# Recognition of the uS3 KH domain by a designed antibody

The starting design was an antibody Fv set against the type-2 KH domain of small ribosomal subunit protein uS3 from Treponema pallidum. All structures and binding outcomes described here came from computation, not experiment.

Target: IRSMIRSFPECKNADIAEVEIVRHPQRVTVVMHTARPGVVIGAKGVNIEKIGAEVQKRLNKKVQIKVKEIK

Starting design: VH: EVQLVQSGAEVKKPGSSVKVSCKASGGTFSKMAISWVRQAPGQGLEWMGGIIILYDFINYAQKFQGRVTITADESTSTAYMELSSLRSEDTAVYYCARSKDYYNFGADSWGQGTLVTVSS VL: NFMLTQPHSVSESPGKTVTISCTRSSGSIEDNEVYWYQQRPGSAPTTVIYRNDERPSGVPDRFSGSIDSSSNSASLTISGLKTEDEADYYCQSADSDTAPQVFGGGTKLTVL

Backbone model:
């Protein structure tokens, strides 16, 4: 799962340090730790919506994405 | 109509902390971005930080990094700002402000402000 | 890191037009969104211009925002000045949608 997310085109330039996966019975929370949160979110949120949709498609579960900036 | 209602004025001693609340009504809270802006007496506006609620993404102005904590509670549609290690220079009116666009920290609505006085 | 510089004060007569400038010290003003806020004495700010040139609901069409790439500045223009327009005005911009925000120093508008 983590390597799949890192391979997404939307994540290529995001400087992702860590992808944290939290599993719940009905959903999965993905916490993306990045030095470039603006790249992950993208203009008007387009990138982060694509990431969420692709993870949901692959896992067949509801997905919540969270973004944490590393300094 | 989105309304932002802030908690009441506070008087604090140096070295303590304050936590200001900002309750949103109207609109969809999870699709808001909330900024915190302060204004010292006779001074201009100063951005402290903000939260994009949908993604739990928080950013802070460098000046406040390490002293400010911004959170949100979706169950109560309330954002919070906590400022620690208070000094007399932190005496100001603290505003929350909301962006209708859940991807930026502009503002289209403002809270009424919360006066925080820090004195010995 | 950049600054937004506004004139300290401007004044003009009722019915006339005033322009308040907001000059960016580094980076391009046209690459980032600019916001304008009005603050009457003793009151919270209100938004008069959102994302360069959008007027929120309830803001009169005599308020307009513009960008000038050649001077690296944004402008708030208020035509048909009314005494109720007397307030402090602040611009805001950043290096990206999610970056820390910067305010201009504010401009006191007097309507005489």
């Amino acid at each position: 799962i983590r390597s799949m997310i890192r391979s997404f085109p939307e994540c290529k330039n995001a400087d992702i340090a860590e992808v944290e996966i939290v599993r719940h019975p009905q959903r999965v929370t993905v916490v993306m730790h990045t030095a470039r949160p603006g790249v992950v979110i993208g203009a008007k949120g387009v990138n982060i919506e694509k990431i969420g949709a692709e993870v949901q498609k692959r896992l067949n579960k509801k997905v919540q994405i969270k973004v944490k900036e590393i300094k | 109509e989105v309304q932002l209602v802030q908690s009441g004025a506070e008087v604090k001693k140096p070295g303590s902390s304050v936590k200001v609340s900002c309750k949103a009504s109207g609109g969809t809270f999870s699709k808001m971005a909330i900024s915190w802006v302060r204004q010292a007496p006779g001074q201009g506006l100063e951005w402290m930080g903000g939260i994009i609620i949908l993604y739990d993404f928080i950013n802070y102005a460098q000046k406040f990094q390490g002293r400010v904590t911004i959170t949100a509670d979706e169950s109560t549609s309330t954002a919070y700002m906590e400022l620690s290690s208070l000094r007399s220079e932190d005496t100001a009116v603290y505003y929350c402000a909301r962006s209708k666009d859940y991807y930026n920290f502009g503002a289209d609505s403002w809270g009424q402000g919360t006066l925080v006085t820090v004195s010995s | 890191n950049f600054m937004l510089t506004q004139p300290h004060s401007v004044s003009e007569s009722p019915g006339k037009t005033v322009t308040i400038s907001c000059t960016r010290s580094s980076g391009s003003i046209e690459d980032n969104e600019v916001y304008w806020y009005q603050q009457r004495p003793g009151s919270a700010p209100t938004t008069v211009i959102y994302r360069n040139d959008e007027r929120p609901s309830g803001v009169p069409d005599r308020f307009s925002g513009s960008i000038d790439s050649s001077s690296n500045s944004a402008s708030l223009t208020i035509s048909g000045l009314k005494t109720e327009d007397e307030a402090d005005y602040y611009c805001q911009s950043a290096d990206s949608d999610t970056a820390p925000q910067v305010f201009g120093g504010g401009t006191k508008l007097t309507v005489l």

Residues are numbered sequentially along each chain; antibody residues carry VH or VL, and unprefixed ones belong to the target.

CDR-H2 lay along a target strand. VH Tyr55 hydrogen-bonded to Val67, backbone to backbone, and rested on Ile48. VH Asp56 lay against Lys66 and formed a salt bridge with Lys68, while VH Phe57 covered Pro37, Ile41 and Val67. In CDR-H3, VH Tyr102 hydrogen-bonded to Glu49 and VH Tyr103 leaned on Lys44. VL Arg51 sat near that same lysine, and VL Thr98 touched Ile41.

## 1. VH Leu54→Ile, Tyr55→Asn and Phe57→Tyr

In CDR-H2, VH Leu54 had grazed Ile65, while the two rings met Pro37, Ile41, Ile48 and Val67. The mutant was predicted to be strongly deleterious. It could not be placed reliably, so poorer coverage of this nonpolar surface was only a possible cause.

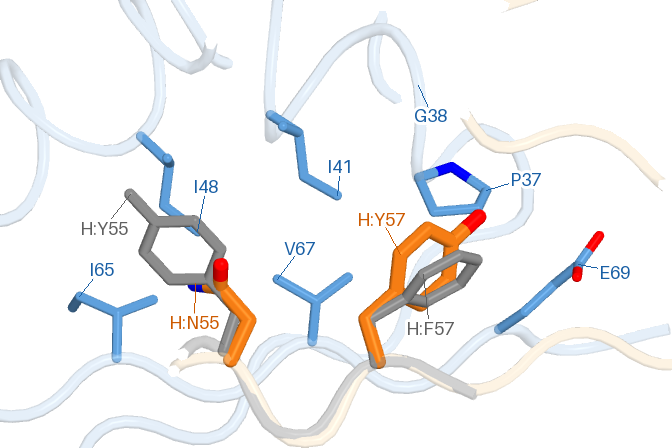
VH Tyr55→Asn and Phe57→Tyr, overlaid on the parent's pose near Pro37, Ile41, Ile48 and Val67, with old side chains gray, new ones orange and target residues blue. Dashes in these pictures mark polar contacts in a single prediction; some don't hold up in repeat predictions, and the text doesn't count them.

## 2. VH Phe57→Leu, Tyr102→Ile and Tyr103→Leu

Aliphatic side chains replaced the rings contacting the Pro37 patch, Glu49 and Lys44, respectively. A strongly deleterious effect was predicted, and no dependable pose emerged. Losing broad ring surfaces and a hydrogen-bonding hydroxyl may have contributed.

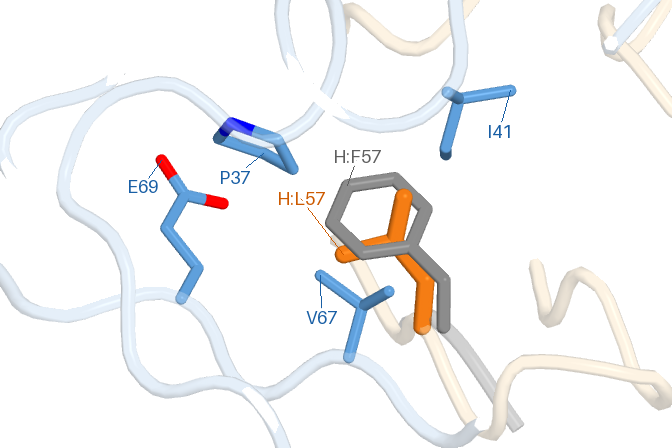
VH Phe57→Leu beside Pro37, Ile41 and Val67.

## 3. VH Phe57→Trp and VL Asp97→Trp

VH Phe57 had covered the nonpolar patch, and VL Asp97 in CDR-L3 had brushed Lys44. The pair was predicted to be deleterious. The tryptophans may have been too bulky, but the binding geometry was too uncertain to tell.

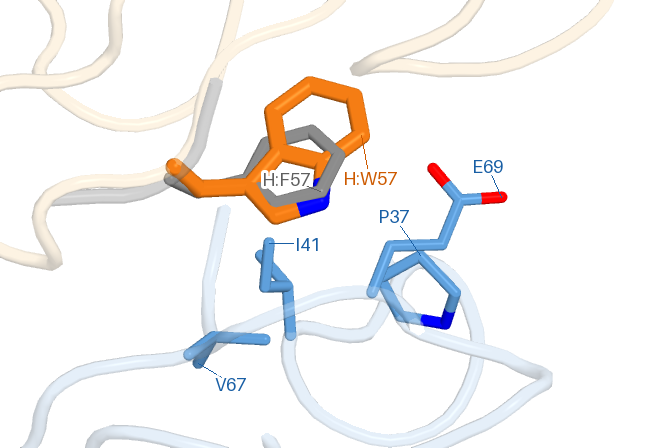
VH Phe57→Trp with Pro37, Ile41 and Val67.

## 4. VH Tyr55→Ala and Tyr102→His, with VL Arg51→Lys

The tyrosines had engaged Ile48, Val67 and Glu49, and the CDR-L2 arginine had neighbored Lys44. These changes were predicted to be deleterious. No trustworthy pose was obtained, though alanine would be expected to leave Ile48 less covered.

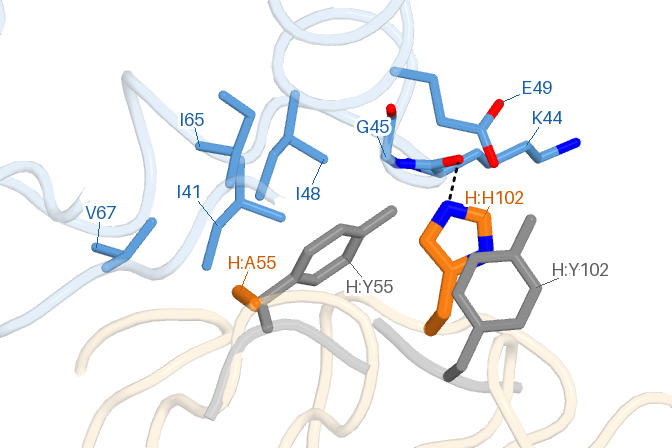
VH Tyr55→Ala and Tyr102→His near Ile48, Glu49 and Val67.

## 5. VH Ile52→Leu and VL Ala94→Ser

Neither residue, in CDR-H2 and CDR-L3 respectively, had made lasting contact with the target. The mutant was predicted to be beneficial and replaced the starting design as the parent. VH Leu52 just reached Ile41, while VL Ser94 stayed clear. So slight a contact hardly explained the gain.

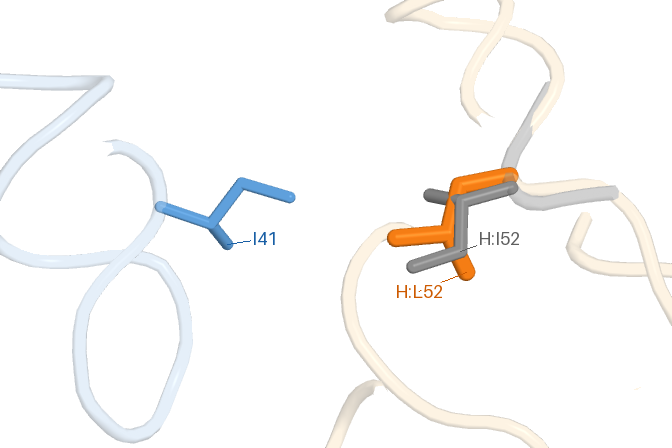
VH Ile52→Leu next to Ile41.

## 6. VH Phe57→Trp, Tyr102→Asn and Tyr103→Asp

In the parent, VH Phe57 covered its patch, VH Tyr102 touched and hydrogen-bonded to Glu49, and VH Tyr103 spanned Lys44 and Gly45. Replacing all three was predicted to be strongly deleterious. Placement was unreliable; the short polar side chains perhaps lacked the tyrosines' reach.

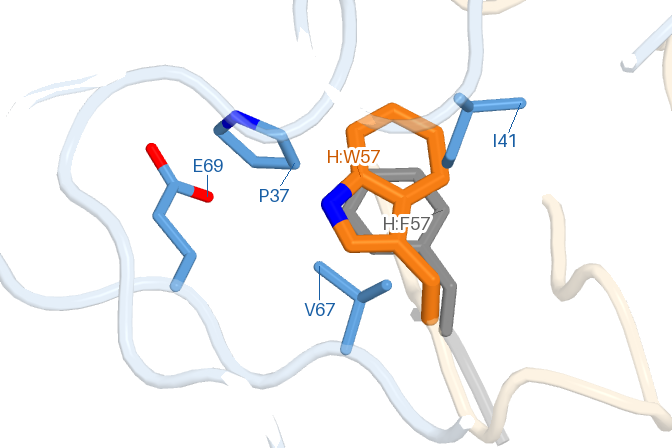
VH Phe57→Trp among Pro37, Ile41, Val67 and Glu69.

## 7. VH Lys31→Arg, Asp56→Glu and Phe105→Tyr

Of these, only VH Asp56 had steadily engaged the target, touching Lys66 and holding Lys68 through a salt bridge and a backbone hydrogen bond. The combination was predicted to be deleterious. VH Glu56 paired with Lys66 and gave up both links to Lys68. Its extra methylene probably redirected the charge, although the other changes might have shared in the penalty.

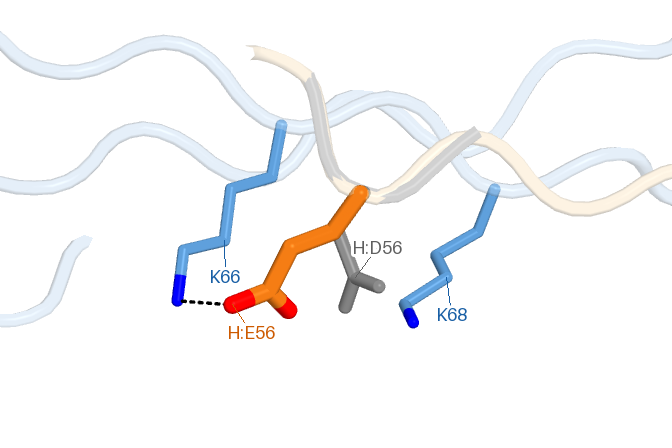
VH Asp56→Glu with Lys66 and Lys68.

## 8. VH Lys31→Arg and Asn104→Asp, with VL Ala99→Met

These positions, in CDR-H1, CDR-H3 and CDR-L3, had no persistent target partners. Together the changes were predicted to be beneficial, and all were carried forward.

VL Met99 settled on Gly38 and Ile41, while VL Thr98 left Ile41. VL Asp97 exchanged a hydrogen bond to the Lys44 backbone for a salt bridge with Arg36 and a backbone-to-backbone bond with Gly38. VH Asn59 gained a hydrogen bond to Glu69. Methionine's long, flexible side chain plausibly reseated CDR-L3 on the helix, but it was never tested alone.

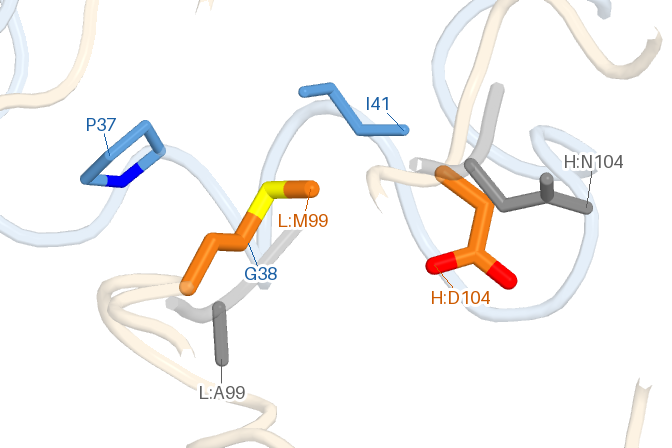
VL Ala99→Met and VH Asn104→Asp, shown with Pro37, Gly38 and Ile41.

## 9. VH Asp56→Glu and VL Glu33→Pro

VH Asp56 had contacted Lys66 and Lys68, and VL Glu33 in CDR-L1 had skimmed Lys44. This mutant was predicted to be neutral, and the parent was retained. The salt bridge again moved to Lys66, and VL Pro33 had no steady partner. Either glutamate cost little here or the proline offset it.

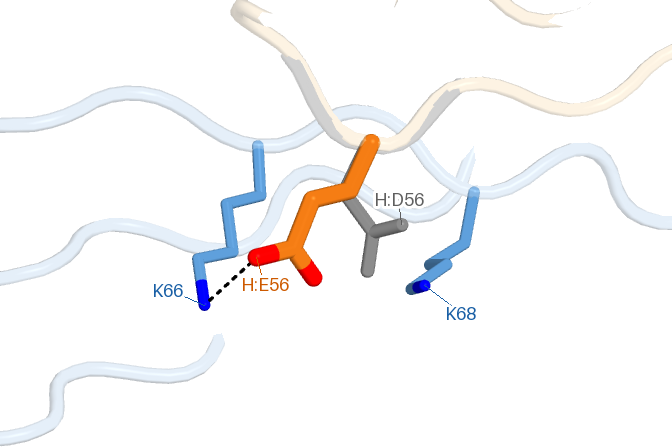
VH Asp56→Glu alongside Lys66 and Lys68.

## 10. VH Phe57→Ile, with VL Glu33→Asp and Arg51→Glu

VH Phe57 had rested on Pro37 and Val67, and both VL residues had lain near Lys44. The predicted effect was strongly deleterious. VH Ile57 contacted Ile41 and Val67 but not Pro37, VL Asp33 lost touch with Lys44, and VH Asp56 lost its backbone bond to Lys68.

VL Glu51 did form a salt bridge with Lys44, while VL Asp97 reached Val39 and VL Met99 reached Pro37. Loss of the ring may have outweighed these gains.

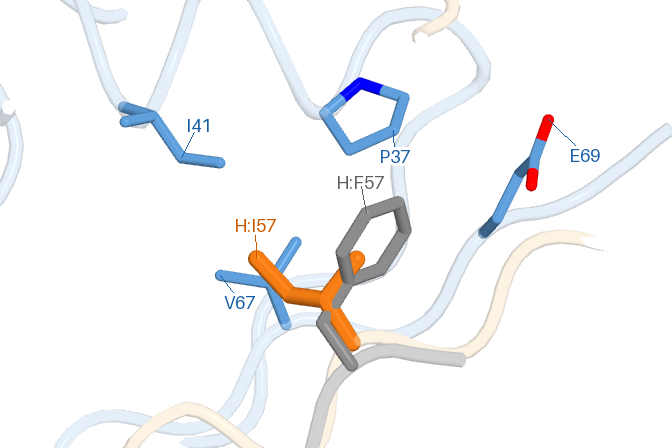
VH Phe57→Ile near Pro37, Ile41 and Val67.

## 11. VL Asn32→Pro, Glu33→Pro and Pro56→Leu

Among these CDR-L1 and CDR-L2 residues, only VL Glu33 had met the target, lightly, at Lys44. The mutant was predicted to be beneficial and became the parent. None of the new residues made steady contact, but VL Arg51 now pressed against Lys44. Proline restricts the backbone, so a stiffer CDR-L1 might have helped indirectly.

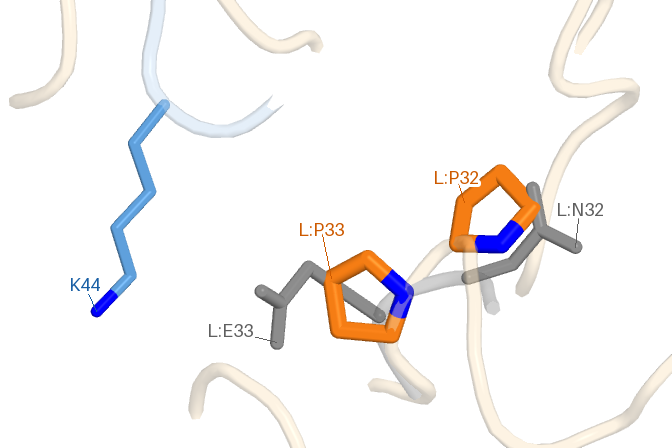
VL Asn32→Pro and Glu33→Pro, shown with Lys44.

## 12. VL Ser96→Thr and Thr98→Glu

In CDR-L3, VL Ser96 had grazed Gly38 and Val39, and VL Thr98 had lightly touched Ala35, Pro37, Gly38 and Glu69. Changing both was predicted to be deleterious. VL Thr96 brushed only Gly38, and VL Glu98 lay close to Glu69, suggesting repulsion between the carboxylates.

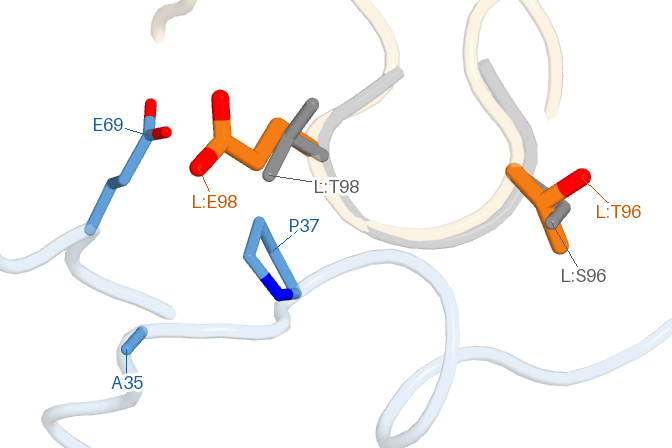
VL Ser96→Thr and Thr98→Glu near Ala35, Pro37 and Glu69.

## 13. VH Asn59→Gly, Tyr102→Phe and Tyr103→Ile

VH Asn59 and VH Tyr102 had hydrogen-bonded to Glu69 and Glu49, respectively, while VH Tyr103 covered Lys44 and Gly45. The mutant was predicted to be strongly deleterious. VH Ile103 kept those contacts and added Ile41, but VH Gly59 and VH Phe102 disengaged. Removing the donors to both glutamates was a likely cause.

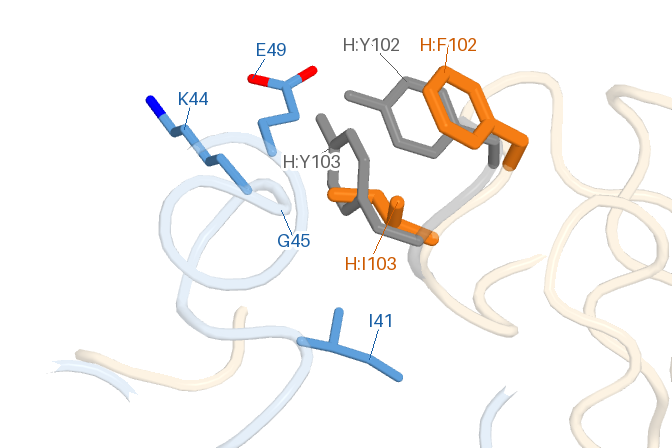
VH Tyr102→Phe and Tyr103→Ile with Ile41, Lys44, Gly45 and Glu49.

## 14. VH Tyr102→Glu and Tyr103→Gln

These CDR-H3 tyrosines had engaged Glu49, Lys44 and Gly45. Their replacement was predicted to be strongly deleterious. VH Gln103 lay on Ile41, Lys44 and Gly45, whereas VH Glu102 faced Glu49, probably turning a hydrogen bond into a repulsion.

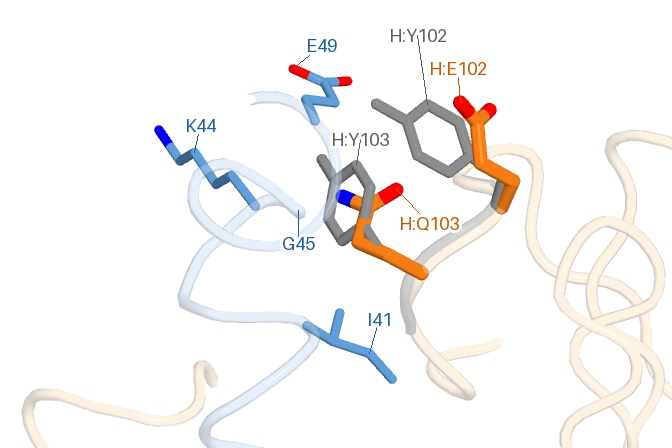
VH Tyr102→Glu and Tyr103→Gln beside Ile41, Lys44, Gly45 and Glu49.

## 15. VH Tyr103→Thr and VL Arg51→Ile

Both residues had pressed on Lys44, and the tyrosine also on Gly45. A deleterious effect was predicted. VH Thr103 touched Ile41, Lys44 and Gly45 and hydrogen-bonded to the Gly45 backbone, but VL Ile51 lost contact. Enclosing the lysine's long side chain may have mattered more than removing a nearby like charge.

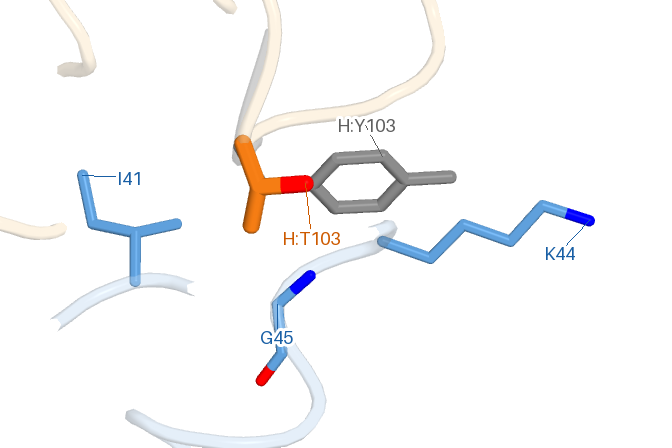
VH Tyr103→Thr near Ile41, Lys44 and Gly45.

## The resulting design and the target's preferences

The best design was mutant 11, predicted to be far better than the start, with a confidently modelled interface. It carried VH Lys31→Arg, Ile52→Leu and Asn104→Asp, and VL Asn32→Pro, Glu33→Pro, Pro56→Leu, Ala94→Ser and Ala99→Met.

Final design: VH: EVQLVQSGAEVKKPGSSVKVSCKASGGTFSRMAISWVRQAPGQGLEWMGGILILYDFINYAQKFQGRVTITADESTSTAYMELSSLRSEDTAVYYCARSKDYYDFGADSWGQGTLVTVSS VL: NFMLTQPHSVSESPGKTVTISCTRSSGSIEDPPVYWYQQRPGSAPTTVIYRNDERLSGVPDRFSGSIDSSSNSASLTISGLKTEDEADYYCQSSDSDTMPQVFGGGTKLTVL

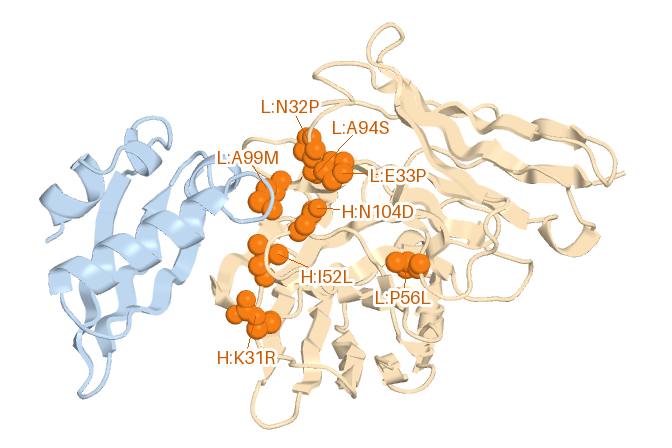
The final complex, with the target pale blue, the antibody pale orange and side chains differing from the start as orange spheres.

The predictions favored keeping the aromatic core and changing its surroundings. In CDR-H2, that meant VH Tyr55 on Ile48 and Ile65 with its backbone paired to Val67, VH Phe57 over Pro37, Ile41 and Val67, and the short acid VH Asp56 at Lys68. They also favored hydrogen-bond donors, VH Asn59 and VH Tyr102, opposite Glu69 and Glu49, and large side chains, VH Tyr103 and VL Arg51, around Lys44. In CDR-L3, they preferred acidic VL Asp97 at Arg36 and nonpolar VL Met99 on Gly38 and Ile41.

They disfavored acids facing Glu49 or Glu69, and every mutant that replaced VH Tyr55, Phe57, Tyr102 or Tyr103, even with another ring. Because changes always came in groups, each position's share remained an inference.